User: The target is the bacterial HopJ type III effector protein.

Target sequence: MALRTFIEKLNTQPELVEFTETMAVIDNNYDFTPTEFSNGKVVNQADQNNGSCKIFAFAELNKLSVEQTLACFGQYYREDVLQNPTNDDHQNIRNFMVTGWSGIQFSSVALQLK

Starting minibinder: SEEEKEAIFAKMLKNTFKRIKREAEVLTKENFEKLGEQYEKVLKADNVDEKQKELDAMNKLLVRFIRESGYQDAQ

The two are predicted to dock like this:
Amino acid sequence: MALRTFIEKLNTQPELVEFTETMAVIDNNYDFTPTEFSNGKVVNQADQNNGSCKIFAFAELNKLSVEQTLACFGQYYREDVLQNPTNDDHQNIRNFMVTGWSGIQFSSVALQLK
Amino acid sequence: SEEEKEAIFAKMLKNTFKRIKREAEVLTKENFEKLGEQYEKVLKADNVDEKQKELDAMNKLLVRFIRESGYQDAQ
Repeated sequence: MALRTFIEKLNTQPELVEFTETMAVIDNNYDFTPTEFSNGKVVNQADQNNGSCKIFAFAELNKLSVEQTLACFGQYYREDVLQNPTNDDHQNIRNFMVTGWSGIQFSSVALQLK
Repeated sequence: SEEEKEAIFAKMLKNTFKRIKREAEVLTKENFEKLGEQYEKVLKADNVDEKQKELDAMNKLLVRFIRESGYQDAQ
């Protein structure tokens, strides 16, 4: 799927976005470097939680809203997190719902456009 | 309302089993046996509020078993 088409889907049908679709769009359009980043209290080392690393870097580069960024996680956000508010899985998703963009800091560049 | 609670429970149950299916290959036979035992508690509960409590416990067991398999959260 082309990058522009994917972002349009995030705008109009975010509930239909699946995690594997987000991964494919990122991997097809960017070169990924595993990168250390923090998300509020959640600290991620390089190669730790690479899906979150890719999504937050992608969303920052494309100036996505908090809600658009959460939609990129697909079923992990909609089902695992939203329907189980007392669980402690997916800490990057759960904490991003709390601190949003102000909590995100990368140590270096994770994604470079091809 | 009671109808709204039943609908919430049905959605939680559907999503619990969808997640079990998605993660089946990382779950052991003993994991499945313990999830089954917890599901029997869900079935035996007297009302929807107690069914939701037992289902929440089942979901917490599932999260624990996935974590013990070495799976990382939020890939």

Model: All structures and binding effects here are computed rather than measured, so they may be mistaken.

User: The first candidate changes the binder's N to H at position 15, in helix 1, where N15 grazes target E79 and Q83. Is it going to bind worse?

Model: No, about equally, as predicted. H15 rests against target E79 and D80 and hydrogen-bonds to D80, seemingly without net benefit. The start remains the reference, the design each candidate builds on until one improves on it.

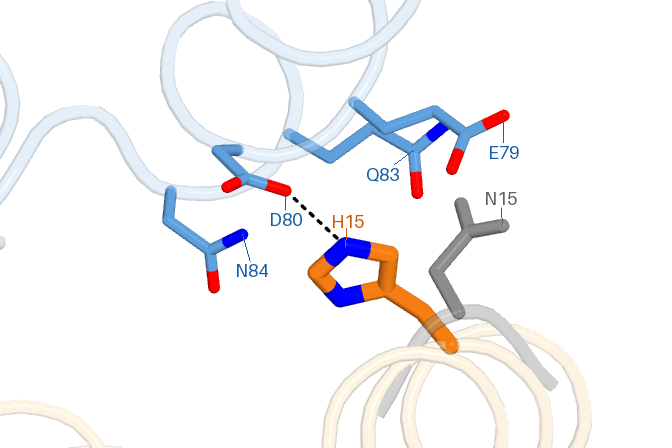
N to H at position 15, with the old side chain gray, the new orange, and target E79, D80 and Q83 blue. Only one of the repeated predictions is pictured each time, with dashes for its possible hydrogen bonds; the text goes by what most predictions agree on, which may be fewer bonds.

User: Binder K60 hydrogen-bonds to target T86, and binder D73 to target H90's backbone. Is K to H at position 60 with D to Y at position 73 harmful or helpful?

Model: Harmful, the predictions suggest. No reliable bound structure emerges, and neither substitution can be blamed alone.

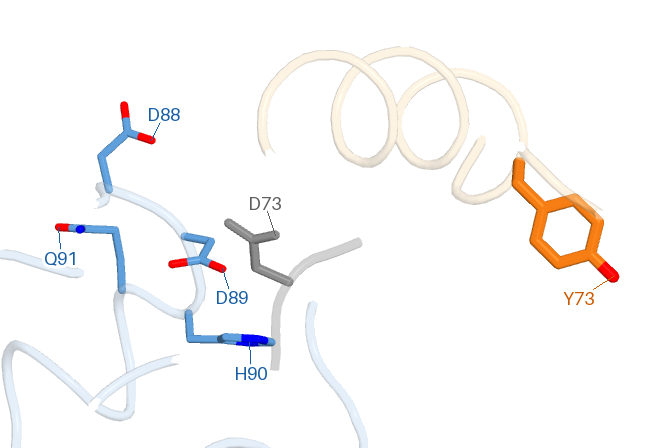
D to Y at position 73, overlaid on the reference pose near target D89 and H90.

User: With N to R at position 15, replacing the light touch on target E79 and Q83, is binding tightened or loosened?

Model: Greatly loosened, by the look of the prediction. Its placement is uncertain, so contacts cannot explain why, but nearby acids evidently do not guarantee that arginine fits.

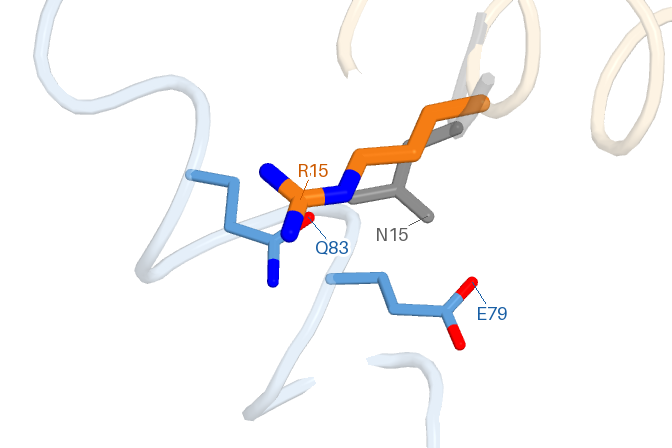
N to R at position 15, near target E79 and Q83.

User: Binder R67, in helix 3, forms a salt bridge with target D88. Say whether R to M at position 67 hurts or helps.

Model: It hurts predicted binding badly. There is no dependable pose, but uncharged methionine cannot keep that bridge, which is the likely cost.

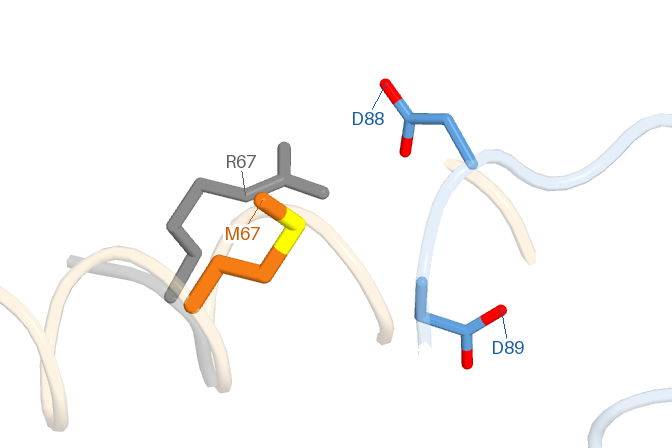
R to M at position 67, overlaid on the reference pose near target D88 and D89.

User: In the binder's tail, D73 and A74 both hydrogen-bond to target H90. Will D to N at position 73 with A to F at position 74 bind worse?

Model: Yes, far worse in the prediction, with no clear pose. Lost charge or added bulk could be responsible.

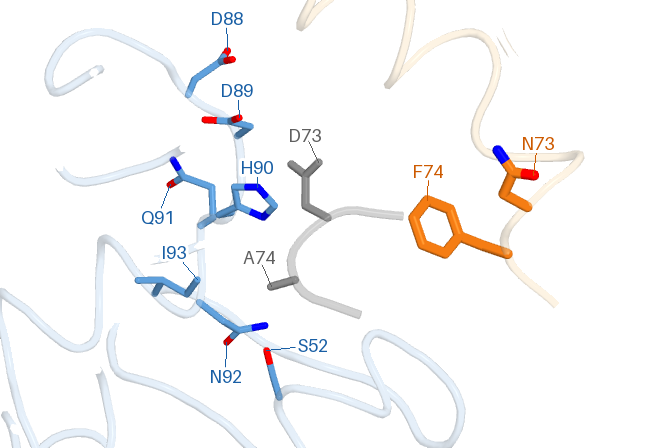
D to N at position 73 and A to F at position 74, overlaid on the reference pose near target S52 and H90.

User: Binder K18 forms a salt bridge with target E79, while binder D73 lies against target H90. Is K to Y at position 18 with D to R at position 73 harmful or helpful?

Model: Very harmful, as modelled. The pose is unresolved, and both removing a bridge and reversing a charge are plausible causes.

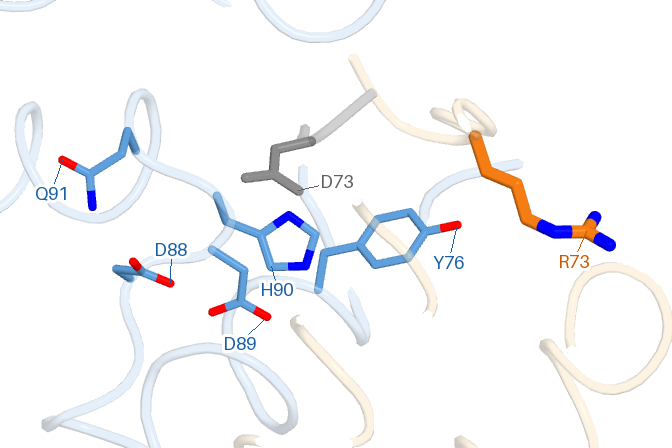
D to R at position 73, overlaid on the reference pose near target D88, D89 and H90.

User: Binder D56, in helix 3, just brushes target T86. Does D to Y at position 56 tighten or loosen binding?

Model: It is predicted to loosen it. A large ring may sit poorly beside this target loop, though no trustworthy pose shows that.

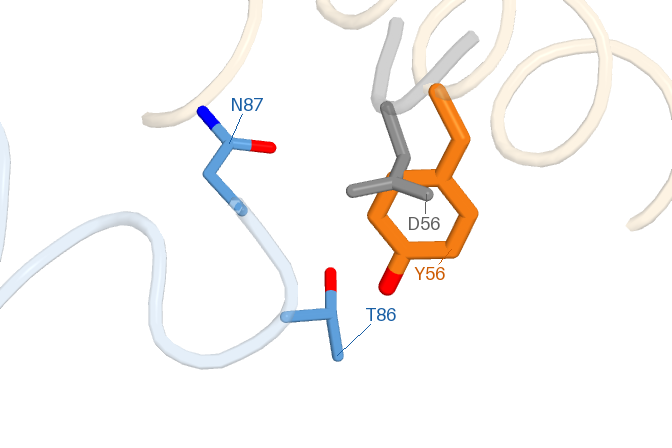
D to Y at position 56, near target T86 and N87.

User: Say whether K to Y at position 18 alone, replacing target E79's partner, hurts or helps.

Model: It hurts predicted binding and leaves the pose uncertain, probably through the lost salt bridge. The earlier pair fares worse still, suggesting that arginine at binder position 73 adds harm there.

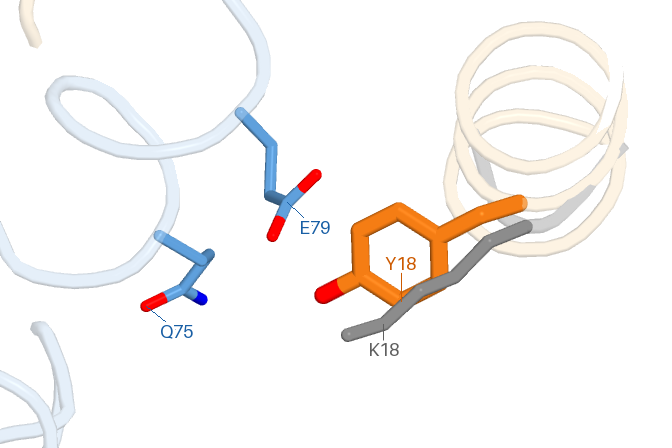
K to Y at position 18, near target Q75 and E79.

User: Is K to Y at position 60, where helix 3 hydrogen-bonds to target T86, going to bind worse?

Model: Yes, much worse, by prediction. No firm pose results; perhaps a rigid ring cannot reach the loop as flexible lysine does.

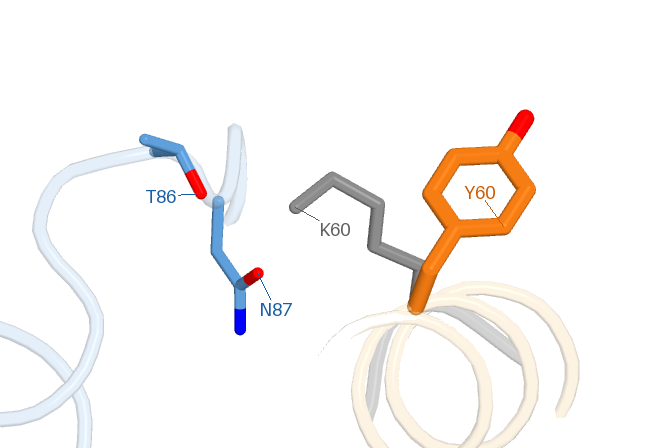
K to Y at position 60, overlaid on the reference pose near target T86 and N87.

User: Binder V63, in helix 3, sits against target D89. Is V to A at position 63 harmful or helpful?

Model: Harmful, going by the prediction. The arrangement is unclear, but alanine is probably too small to preserve that packing.

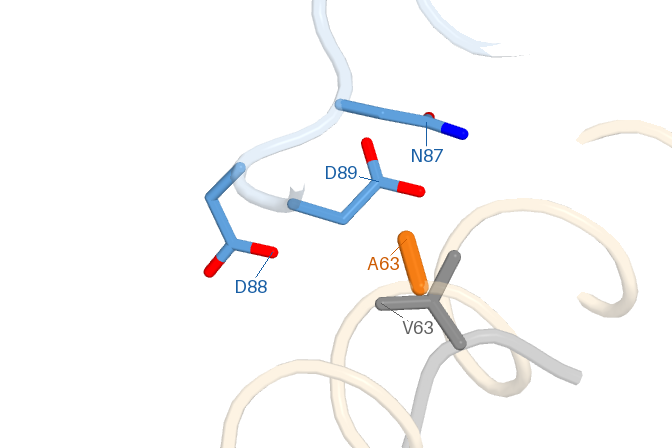
V to A at position 63, near target N87, D88 and D89.

User: Binder Q75 makes backbone hydrogen bonds with target G51 and S52. With Q to N at position 75, is binding tightened or loosened?

Model: Seemingly neither, as computed. N75 only skims target F19, N49, G51, S52 and Y76, so the contacts do not explain the tie. The start is still the reference.

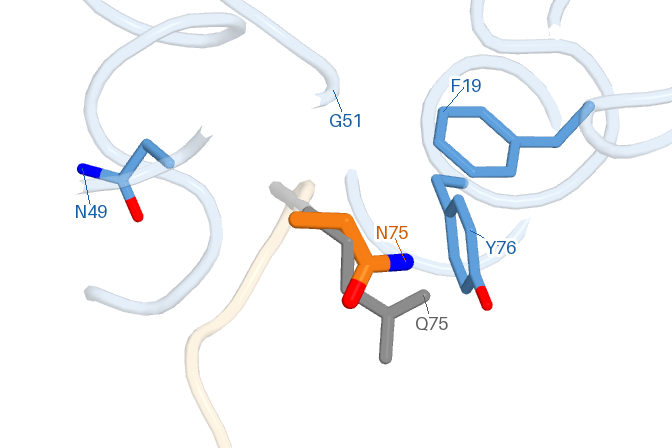
Q to N at position 75, near target F19, N49, G51 and Y76.

User: Binder A74's backbone hydrogen-bonds to target H90. Say whether A to P at position 74 hurts or helps.

Model: It helps predicted binding, and this candidate becomes the reference. P74 nestles against target F19 and Y76. Binder Q75 gains packing with target F73 and Y76, and binder N59 with target N84. Proline's nonpolar ring probably suits the aromatic surface while stiffening the tail.

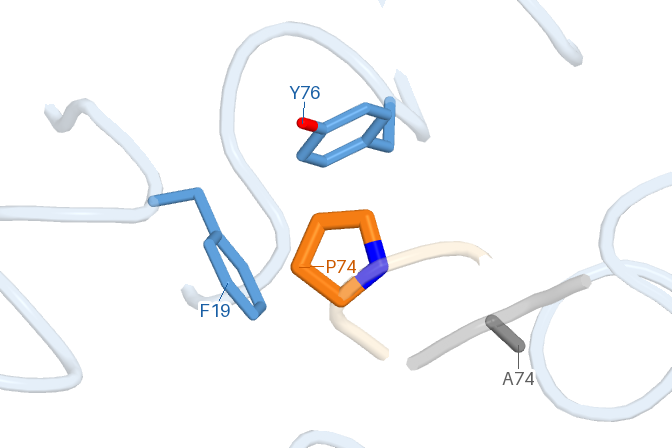
A to P at position 74 near target F19 and Y76, with the old binder overlaid on the new pose.

User: Binder M12, in helix 1, hardly reaches target Q83 and N84. Will M to K at position 12 bind worse?

Model: No, it is predicted to bind better, and K12 joins P74 in the reference. K12 hydrogen-bonds to target Q83's backbone, plausibly because lysine offers a donor that methionine lacks. Binder K60 gains a hydrogen bond to target T86's backbone, while binder D56 loses one to T86.

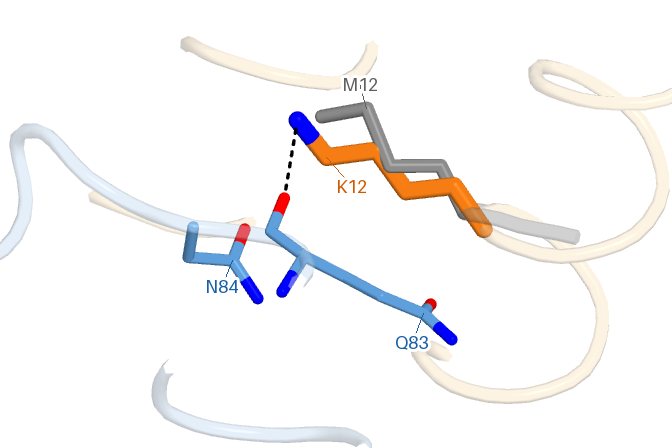
M to K at position 12, near target Q83 and N84.

User: Binder R19 forms salt bridges with target D80 and D89; binder R22 pairs with D80 and leans on target Y76. Is R to M at position 19 with R to E at position 22 harmful or helpful?

Model: Severely harmful, according to the prediction, with no credible pose. Together the substitutions remove both positive charges and introduce an acid, which target D80 probably repels.

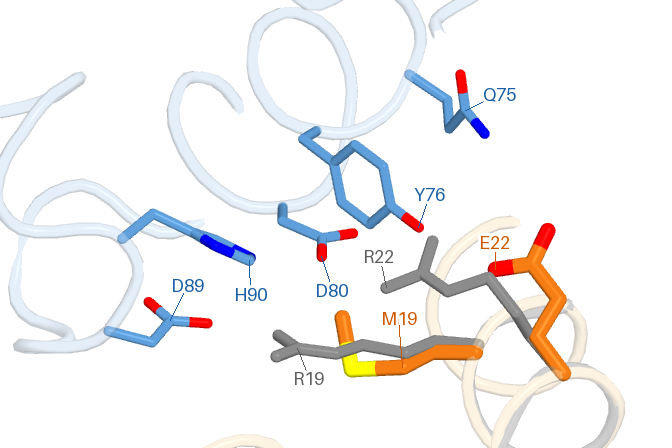
R to M at position 19 and R to E at position 22, overlaid on the reference pose near target Y76, D80 and D89.

User: Binder D73 and Q75 now both hydrogen-bond to target H90, and Q75 also contacts target F19, G51, S52, F73, Y76 and I93. With D to P at position 73 and Q to V at position 75, is binding tightened or loosened?

Model: Tightened, by the look of the model, and both enter the reference. P73 merely grazes target N49. V75 fits against target F19, G51, F73, Y76 and I93, its backbone hydrogen-bonding to H90, while binder P74 gains a backbone bond with target S52. Valine may suit this greasy pocket and proline may shape the tail, but their contributions are not separated.

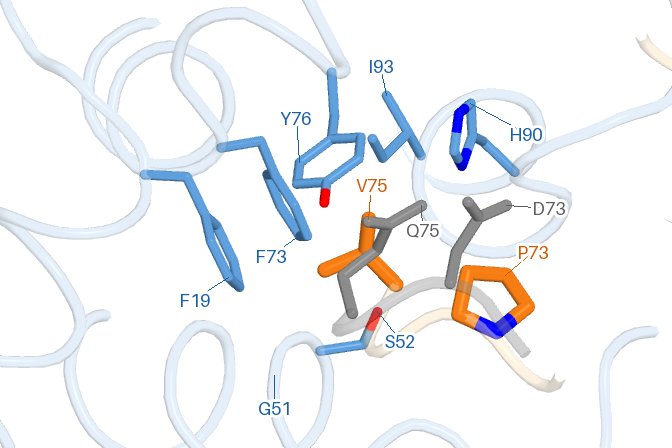
D to P at position 73 and Q to V at position 75, near target F19, F73, Y76, H90 and I93.

User: Binder P74 touches target F19 and Y76 and makes backbone bonds with G51 and S52. Say whether P to I at position 74 hurts or helps.

Model: It hurts predicted binding greatly, so proline stays. I74 keeps those bonds and target F19 but loses Y76. Binder V75 loses its packing with target G51 and its hydrogen bond to H90, though some packing appears elsewhere. Proline's shape seems to matter beyond being nonpolar.

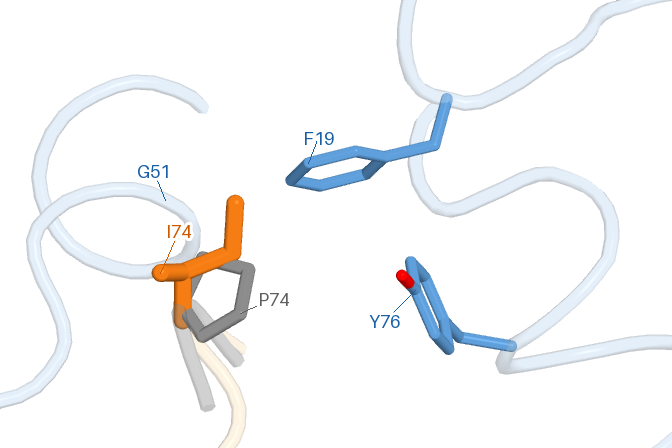
P to I at position 74, near target F19, G51 and Y76.

User: Is R to M at position 22 alone, where helix 1 meets target Y76 and D80, going to bind worse?

Model: Yes, far worse, as predicted, so the reference stands. The binder shifts, leaving M22 just brushing target T20, and binder K12 and N15 lose their hydrogen bonds to target Q83. Arginine's salt bridge and packing likely hold the helix in register.

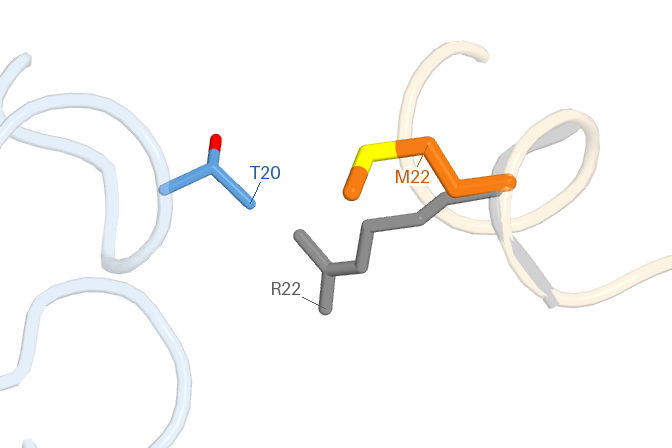
R to M at position 22 near target T20, with the old binder overlaid on the new pose.

User: Which candidate is best overall?

Model: The one carrying K12, P73, P74 and V75, predicted to bind far better than the start, with a confidently modelled interface: SEEEKEAIFAKKLKNTFKRIKREAEVLTKENFEKLGEQYEKVLKADNVDEKQKELDAMNKLLVRFIRESGYQPPV

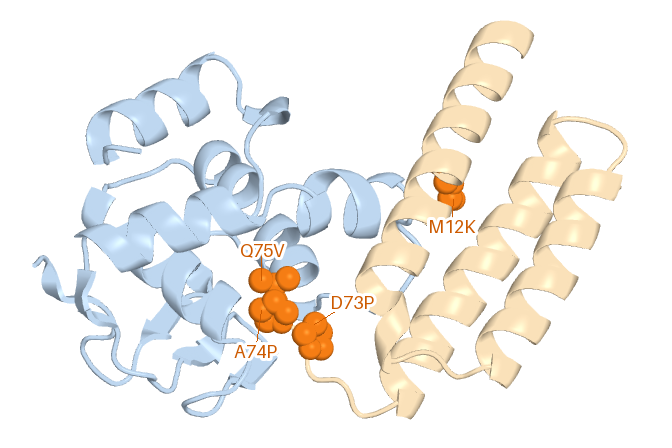
The whole final complex, with the target pale blue, the binder pale orange and side chains that differ from the start as orange spheres.

User: What does this target want from a binder?

Model: The predictions favor positive side chains facing its acids: binder K18 at target E79, R19 at target D80 and D89, R22 at target D80, and R67 at target D88. Around these, they favor hydrogen-bond donors, with binder K12 and N15 reaching target Q83 and binder K60 reaching target T86 and N87, plus valine's bulk at binder position 63. In the tail, they favor a compact, nonpolar P73, P74 and V75, the latter two covering the target's aromatic patch around F19 and Y76 while their backbones bond to target G51, S52 and H90.

They argue against removing the salt bridges and, in the binder, against arginine at 15 or 73, tyrosine at 56 or 60, alanine at 63 and isoleucine at 74.